Q: How does a small protein hold on to a surface where greasy side chains lie among charged ones? The site is on an ACB domain-containing protein from Rhabditida, whose helices present methionine, valine and tyrosine beside a loop rich in aspartate.

The target, possibly one domain of the full protein, is: MEELKDELASVETSREELAREARIKWTRWQLEQAECEHRAIEWKAYWDWRKKEDKDLWRNKDFANAVDKMSRAGYKGEHGEFEVPEEDKVKLMALYMQATVGDYDGNEKLDCADEWKLLKGRDRIESQREFISLSNRLLTKYGWNPPPGWR

The starting minibinder, 72 residues long, is: QRAALSLSWDEFIRHLRILARLRRIFGGDDDDDDAAAIFSDDGIRRARRVLSPSDRRLYFFFVFLYKKKKSR

In silico complex, binder last:
Amino acid sequence: MEELKDELASVETSREELAREARIKWTRWQLEQAECEHRAIEWKAYWDWRKKEDKDLWRNKDFANAVDKMSRAGYKGEHGEFEVPEEDKVKLMALYMQATVGDYDGNEKLDCADEWKLLKGRDRIESQREFISLSNRLLTKYGWNPPPGWR
Amino acid sequence: QRAALSLSWDEFIRHLRILARLRRIFGGDDDDDDAAAIFSDDGIRRARRVLSPSDRRLYFFFVFLYKKKKSR
């Protein structure tokens, strides 16, 4: 009878230790899941923030290519001078500012300031599309005159 | 003095030429970051090494405007 009591007490002690170990492992597992979940939330928030920032000036290859084409504006060649009317100049500059910087910031020293004011609230993608459209129209109407050596 | 700069058409076209040049120099496999890389802290440091003083002044005018809007 006394041996049976000692054996039962020993079994109970072993069960208590196993239960405590299981509780410790369960708590660690819960902390690990919470940490993973928190990292996943942080990563999603960062990725969502980055996608909003991806409306940045240089993520649309078509806009970047339009910038490159217009960088050649005013080149003289055998087809005459690429010459942009003043109205189109300020409009193109304003579209560039809206597409890159965003809404007009109060700088009245820019030649495009009045046109840039009119674009307030226009989203970046639409401003890029209009910039691409206007630049292509100007190059078509007034000619594209590459520098010597471009072929 | 940066806020005192006017922006004429000729200066605007020159800015576009600077960007096209930097894009060719800094171009890499990650198309998503090519333009953002130009105005990043690393891009600014690299641009300072390759741009003339007058080109740097115009480039930094746009860096200032770009970063000012990003901080809001």

A: In general, a binder has to cover nonpolar surface while finding partners for the polar groups it takes out of water. Every structure and outcome here is a computational prediction, and none comes from an assay.

Q: The starting binder is the baseline until something outranks it. What does Ser6His do?

A: Ser6, in the binder's opening loop, rests against target Lys109. With histidine the design ranks better and becomes the baseline. His6 hydrogen bonds to target Asp111 and the Lys109 backbone, and binder Leu7 gains a backbone bond to Lys109. The longer polar side chain probably helps fasten the two loops together.

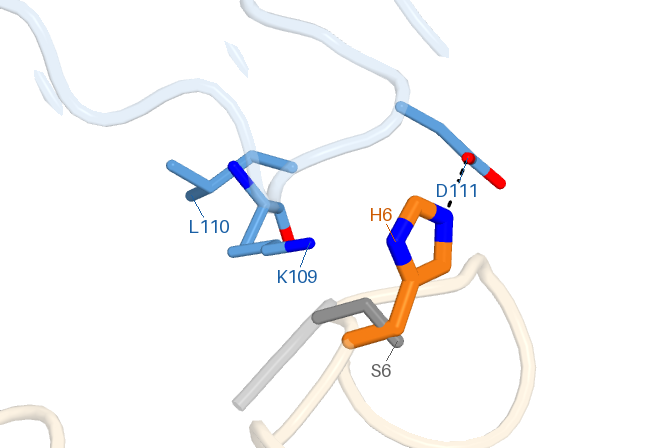
Ser6His beside target Lys109, Leu110 and Asp111, with the old side chain gray, the new one orange and target residues blue. The close-ups each come from a single predicted structure, whose polar contacts are dashed; the text counts only contacts that most of the models share.

Q: What about Phe12Met with Leu16Ile, in the binder's first helix?

A: Phe12 lies against target Met93 and Tyr96, and Leu16 against target Val67, Met70, Ser71 and Tyr96. This is a far poorer predicted binder. It has no reliable placement, so a spoiled nonpolar fit is only an inference.

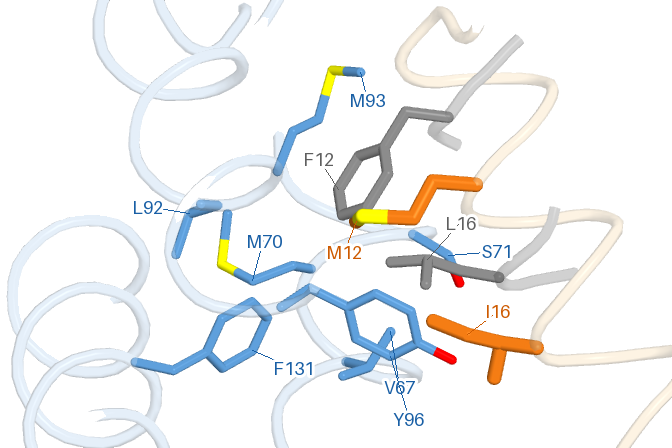
Phe12Met and Leu16Ile among target Val67, Met70, Met93 and Tyr96.

Q: And Phe12Val with Leu65His?

A: Phe12 covers target Met93 and Tyr96, while Leu65, in the fourth helix, meets target Val101. The design ranks far worse, and its position on the target is uncertain. Shrinking one nonpolar side chain and making another polar could each contribute.

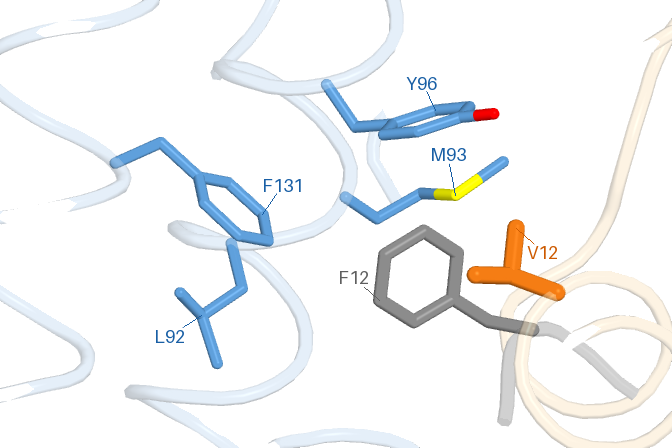
Phe12Val near target Leu92, Met93, Tyr96 and Phe131.

Q: How do Ala20Glu, Asp34Glu and Phe62Tyr fare?

A: Ala20 in the first helix sits against target Asp68, loop residue Asp34 grazes target Asn60, and Phe62 in the fourth helix contacts target Tyr96 and Met97. The result is far inferior by the score. Tyr62 hydrogen bonds to target Thr100 but leaves Met97, Glu34 has no lasting contact, and binder Arg23 loses its bond to target Asn65. Glu20 puts a negative charge beside Asp68, so repulsion is a plausible contributor.

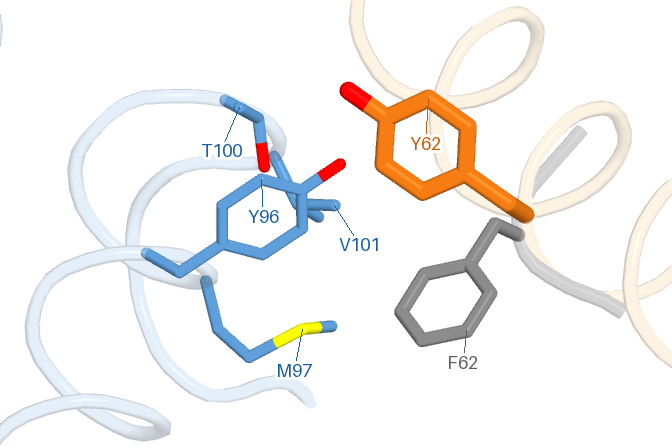
Phe62Tyr with target Tyr96, Met97, Thr100 and Val101.

Q: What happens with Arg23Leu alone?

A: Arg23, in the first helix, touches target Ala64 and hydrogen bonds to its backbone and to target Asn65. The design ranks about level, so the baseline stays. Leucine keeps only the Ala64 packing, and the binder shifts to reach target Asp54, Lys55 and Trp58, which may offset the lost bonds.

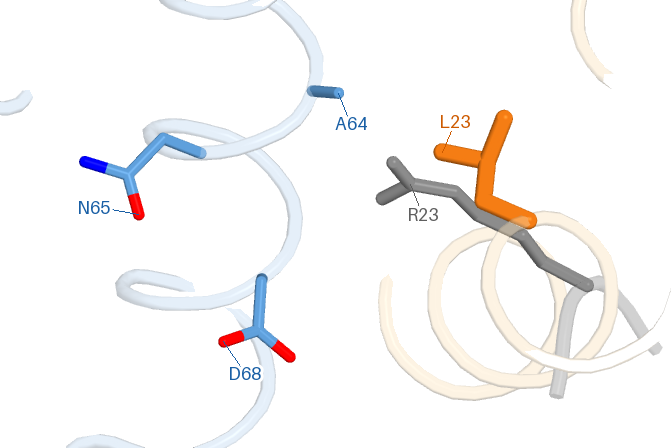
Arg23Leu beside target Ala64, Asn65 and Asp68.

Q: What of Leu65Tyr and Lys69Val, in the fourth helix?

A: Both original residues lean on target Val101. This design is a poorer predicted binder. Both replacements still meet Val101, and Tyr65 adds target Asp105, but binder Leu7 loses its backbone bond to target Lys109. That indirect loss may be the cost.

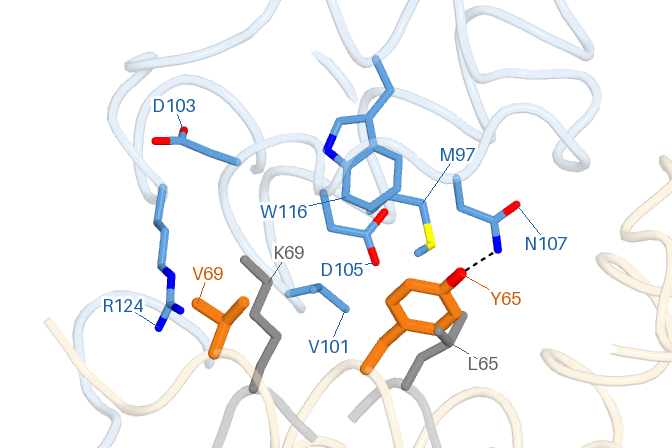
Leu65Tyr and Lys69Val near target Val101, Asp103 and Asp105.

Q: Suppose His6Ile comes with Phe12Tyr?

A: His6 bonds to target Lys109 and Asp111, and Phe12 sits on target Met93 and Tyr96. The pair ranks far worse. Tyr12 keeps those neighbors, but Ile6 only brushes Lys109. The binder moves, its Leu7 losing the bond to Lys109 and its Trp9 leaving target Met70. Isoleucine's side chain cannot hydrogen bond, which likely matters, though the added hydroxyl may too.

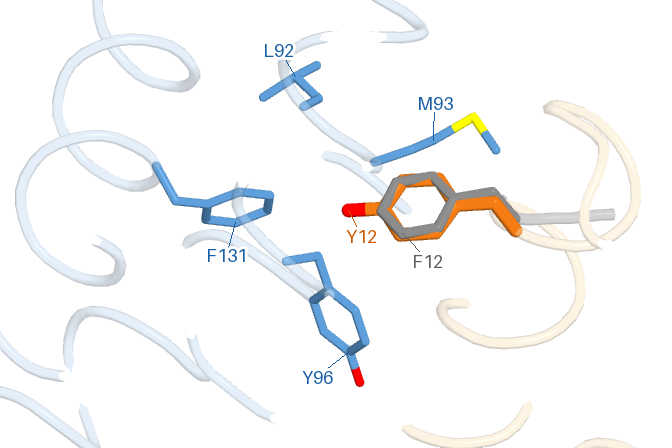
Phe12Tyr among target Leu92, Met93, Tyr96 and Phe131.

Q: And His15Asn by itself?

A: His15, in the first helix, both presses against target Tyr96 and hydrogen bonds to it. This single change is far inferior by the score, and no dependable bound structure emerges. Asparagine can also hydrogen bond, so the reach or flat ring of histidine probably counts.

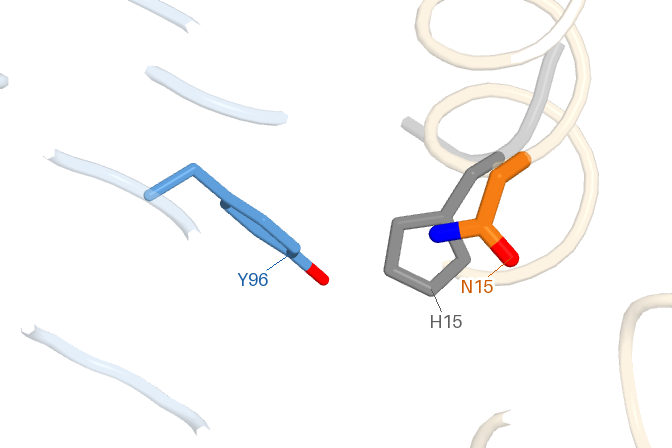
His15Asn next to target Tyr96.

Q: What do Ser8Asn and Lys67Arg do?

A: Ser8, in the opening loop, skims target Met93 and Asp111, while Lys67, in the fourth helix, has no regular partner. The design is a better predicted binder, and both changes enter the baseline. The new residues touch no more than the old, but binder Lys68 gains a salt bridge to target Asp105. The benefit may be indirect, and neither change can be singled out.

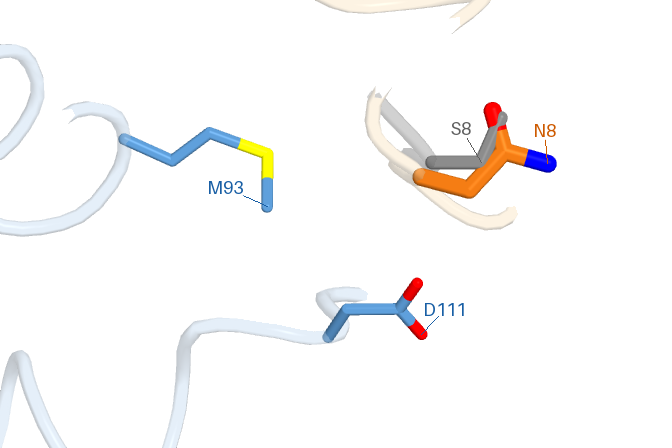
Ser8Asn near target Met93 and Asp111.

Q: How about Leu16Val, Asp31Asn and Phe62Met?

A: Leu16 nestles among target Val67, Met70, Ser71 and Tyr96, loop residue Asp31 grazes target Leu57, and Phe62 covers target Tyr96 and Met97. The design ranks far worse. Val16 no longer reaches Met70 or Tyr96, Met62 only brushes Tyr96, and Asn31 stays peripheral. Thinner packing around Tyr96 is a likely cause, although binder His6 also loses its bond to target Asp111.

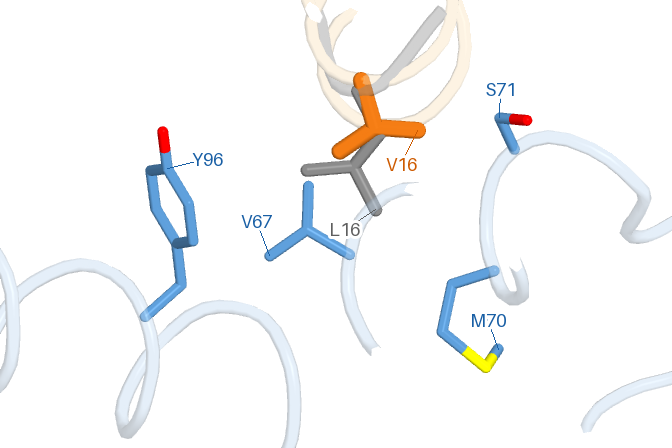
Leu16Val with target Val67, Met70, Ser71 and Tyr96.

Q: What follows from Leu7Ala, Arg17Glu and Asp33Asn?

A: Leu7 pairs its backbone with target Lys109 and Asp111 and rests on target Leu110. Arg17, in the first helix, bonds to the backbone of target Ser71, and loop residue Asp33 meets target Asn60 and Ala64. This is a much poorer predicted binder, with no trustworthy placement. Three contact points change together, so the cause stays open.

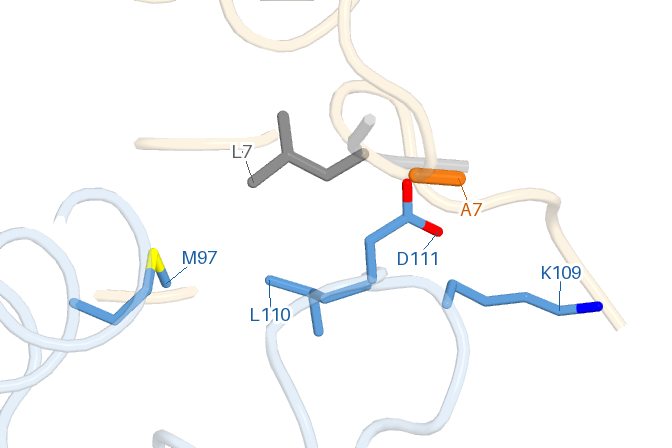
Leu7Ala, laid onto the earlier design's pose, with target Met97, Lys109, Leu110 and Asp111.

Q: And Leu7Arg with Ile13Glu?

A: Leu7 lies along target Lys109 to Asp111, and Ile13, in the first helix, lightly meets target Met70, Ser71 and Ala73. The design is far inferior by the score. Its contacts cannot be read with confidence, but putting two charges near nonpolar surface may be costly.

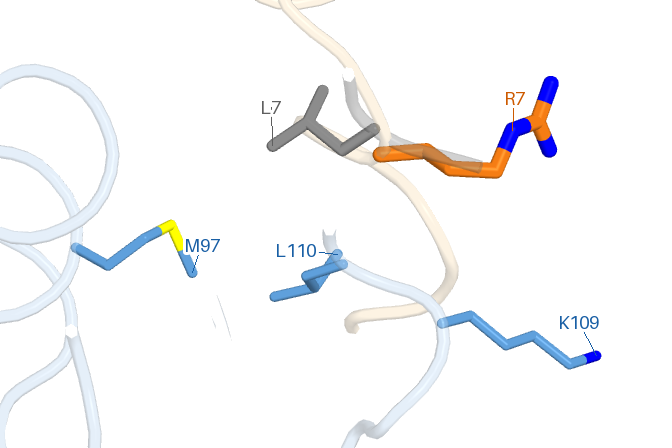
Leu7Arg near target Met97, Lys109 and Leu110.

Q: What about His6Tyr, Asn8Ser and Tyr66Phe?

A: His6 touches target Lys109 and Leu110 and bonds to target Asp111. Asn8 skims target Met93 and Asp111, as Tyr66 in the fourth helix does target Thr100 and Val101. The combination ranks worse. Tyr6 keeps the bond and the other two remain marginal, but the binder shifts and its Asp33 leaves target Asn60. The contacts offer no clear explanation.

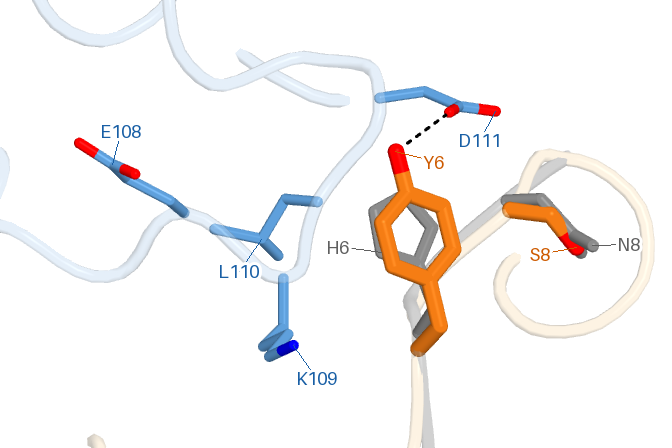
His6Tyr and Asn8Ser beside target Glu108, Lys109, Leu110 and Asp111.

Q: How does a design with Leu7Ile, Asn8Val and Phe39Arg compare?

A: Leu7 pairs with the target loop, Asn8 is at its fringe, and Phe39, in the second helix, just reaches target Tyr96. It is inferior by the score. Ile7 preserves the pairing, Val8 rests on target Asp111, and Arg39 bonds to Tyr96. Losses elsewhere may outweigh these gains: binder His6, Leu19 and Arg23 give up interactions with target Leu110, Val67 and Asn65, respectively.

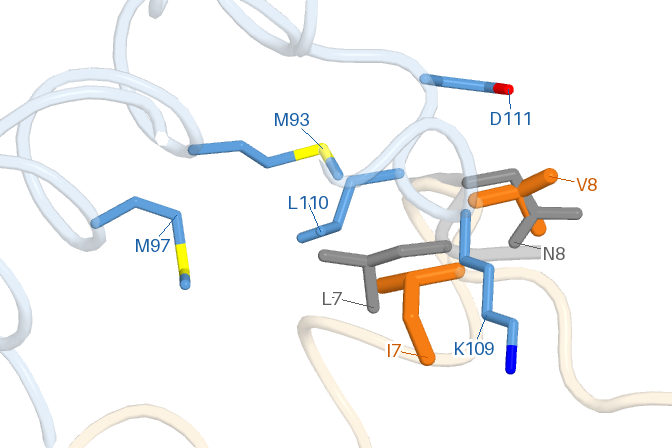
Leu7Ile and Asn8Val with target Met93, Lys109, Leu110 and Asp111.

Q: What if His6Tyr and Asn8Ser come with Leu65Phe?

A: His6 bonds to target Asp111, Asn8 lies close by, and Leu65 contacts target Val101. This ranks far worse. Phe65 adds target Asp105, but Tyr6 lacks the Asp111 bond, and the binder slides toward target Trp58, shedding contacts with target Asn65, Val67 and Asp68. The bulkier rings may be displacing it.

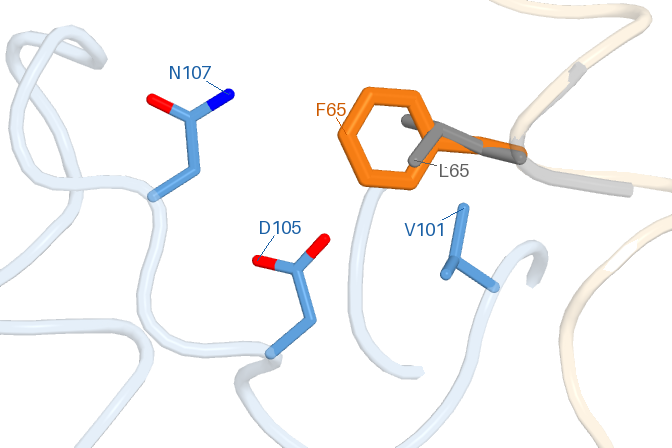
Leu65Phe, with the old binder laid onto the new pose, near target Val101, Asp105 and Asn107.

Q: And Phe26Leu alone?

A: Phe26, in the first helix, makes no persistent contact with the target. The change gives a poorer predicted binder. Leucine makes none either, yet binder Asp33 leaves target Asn60 and Ala64, and binder Lys68 loses its salt bridge. Perhaps the ring supports the binder's own fold.

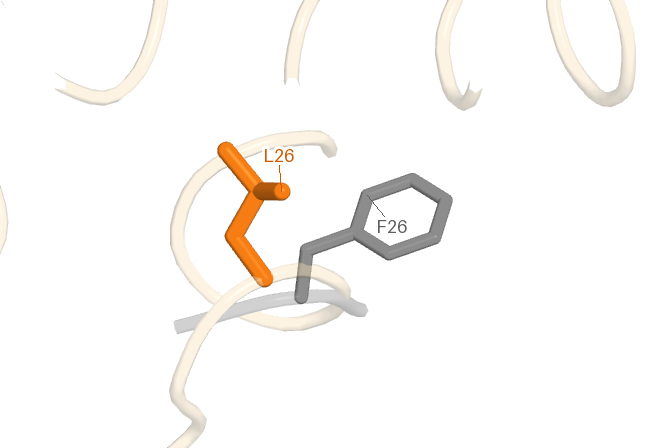
Phe26Leu, with no target residue near enough to draw.

Q: What comes of His6Trp, Leu16Phe and Leu65Val?

A: His6 bonds to target Asp111, Leu16 sits among target Val67, Met70, Ser71 and Tyr96, and Leu65 meets target Val101. The design is comparable by the score and is not kept. Trp6 retains the bond, Val65 holds Val101, and Phe16 keeps leucine's neighbors while adding target Phe131. Losses elsewhere, including binder Lys68's salt bridge, may cancel the extra packing.

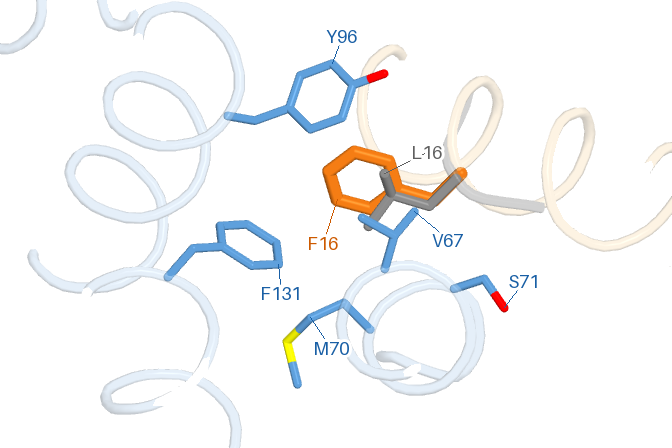
Leu16Phe among target Val67, Met70, Ser71, Tyr96 and Phe131.

Q: What about Phe12Trp, Ile13Arg and Arg17Lys?

A: Phe12 lies on target Met93 and Tyr96, Ile13 grazes the target around Ser71, and Arg17 bonds to that serine's backbone. The design ranks far worse. Trp12 adds target Phe131 and Arg13 bonds to the backbones of target Ser71 and Ala73, but Lys17 makes no such bond. Binder Leu19, Ala20 and Arg23 all lose packing, suggesting that added bulk unsettles the helix farther along.

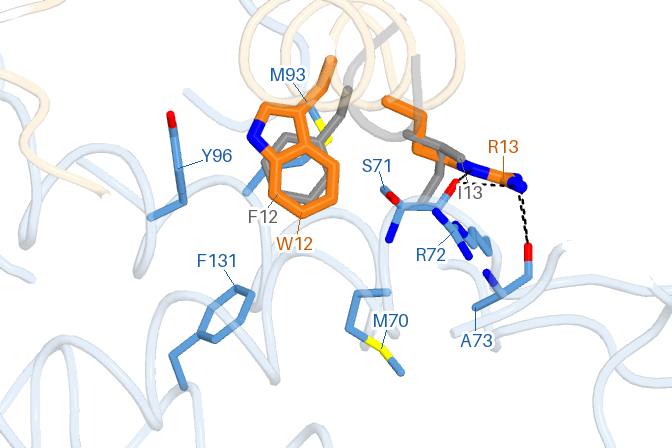
Phe12Trp and Ile13Arg with target Ser71, Ala73, Met93, Tyr96 and Phe131.

Q: And Asp31Gly, Lys69Asn and Lys70Arg?

A: Asp31 brushes target Leu57, Lys69 rests on target Val101, and neighboring Lys70 has no stable partner. The design is superior by the score and becomes the baseline. Asn69 touches target Val101 and Gly102 and hydrogen bonds to the backbone of target Asp103, while Gly31 and Arg70 make only glancing contacts. The new bond is a plausible reason, though no design isolates it.

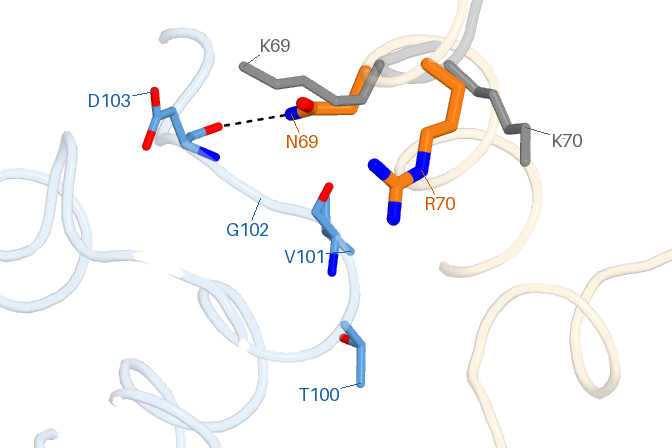
Lys69Asn and Lys70Arg beside target Thr100, Val101, Gly102 and Asp103.

Q: Which design is best overall?

A: That one, carrying Ser6His, Ser8Asn, Asp31Gly, Lys67Arg, Lys69Asn and Lys70Arg. It ranks far better than the start, and its interface is predicted with confidence.

Its sequence is: QRAALHLNWDEFIRHLRILARLRRIFGGDDGDDDAAAIFSDDGIRRARRVLSPSDRRLYFFFVFLYRKNRSR

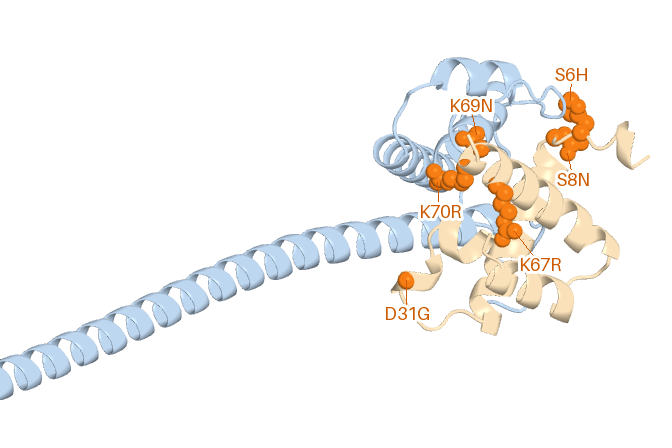
The final complex, with the target pale blue, the binder pale orange and side chains that differ from the start as orange spheres.

Q: So what does this target want from a binder?

A: The predictions favor a nonpolar center with polar fastenings at the edges. Binder Trp9, Phe12, Leu16 and Phe62 cover the patch around target Met70, Met93, Tyr96 and Met97, with binder Leu65 on target Val101. Binder His15 supplies both a ring and a hydrogen bond for Tyr96. At the rim, binder His6 bonds to target Asp111, binder Leu7 pairs its backbone with the same loop, and binder Asn69 reaches the backbone of target Asp103. Single changes support the two histidines directly, while the rest depends on modelled contacts and combined changes.

The predictions disfavor asparagine at binder position 15 and leucine at 26. With less certainty about the cause, they also disfavor designs that replace Phe12, put valine or isoleucine at 16, shrink or charge Leu7, put a ring at 65, or set an acid opposite target Asp68. Above all, they favor adding hydrogen bonds at the rim while leaving the central packing in place.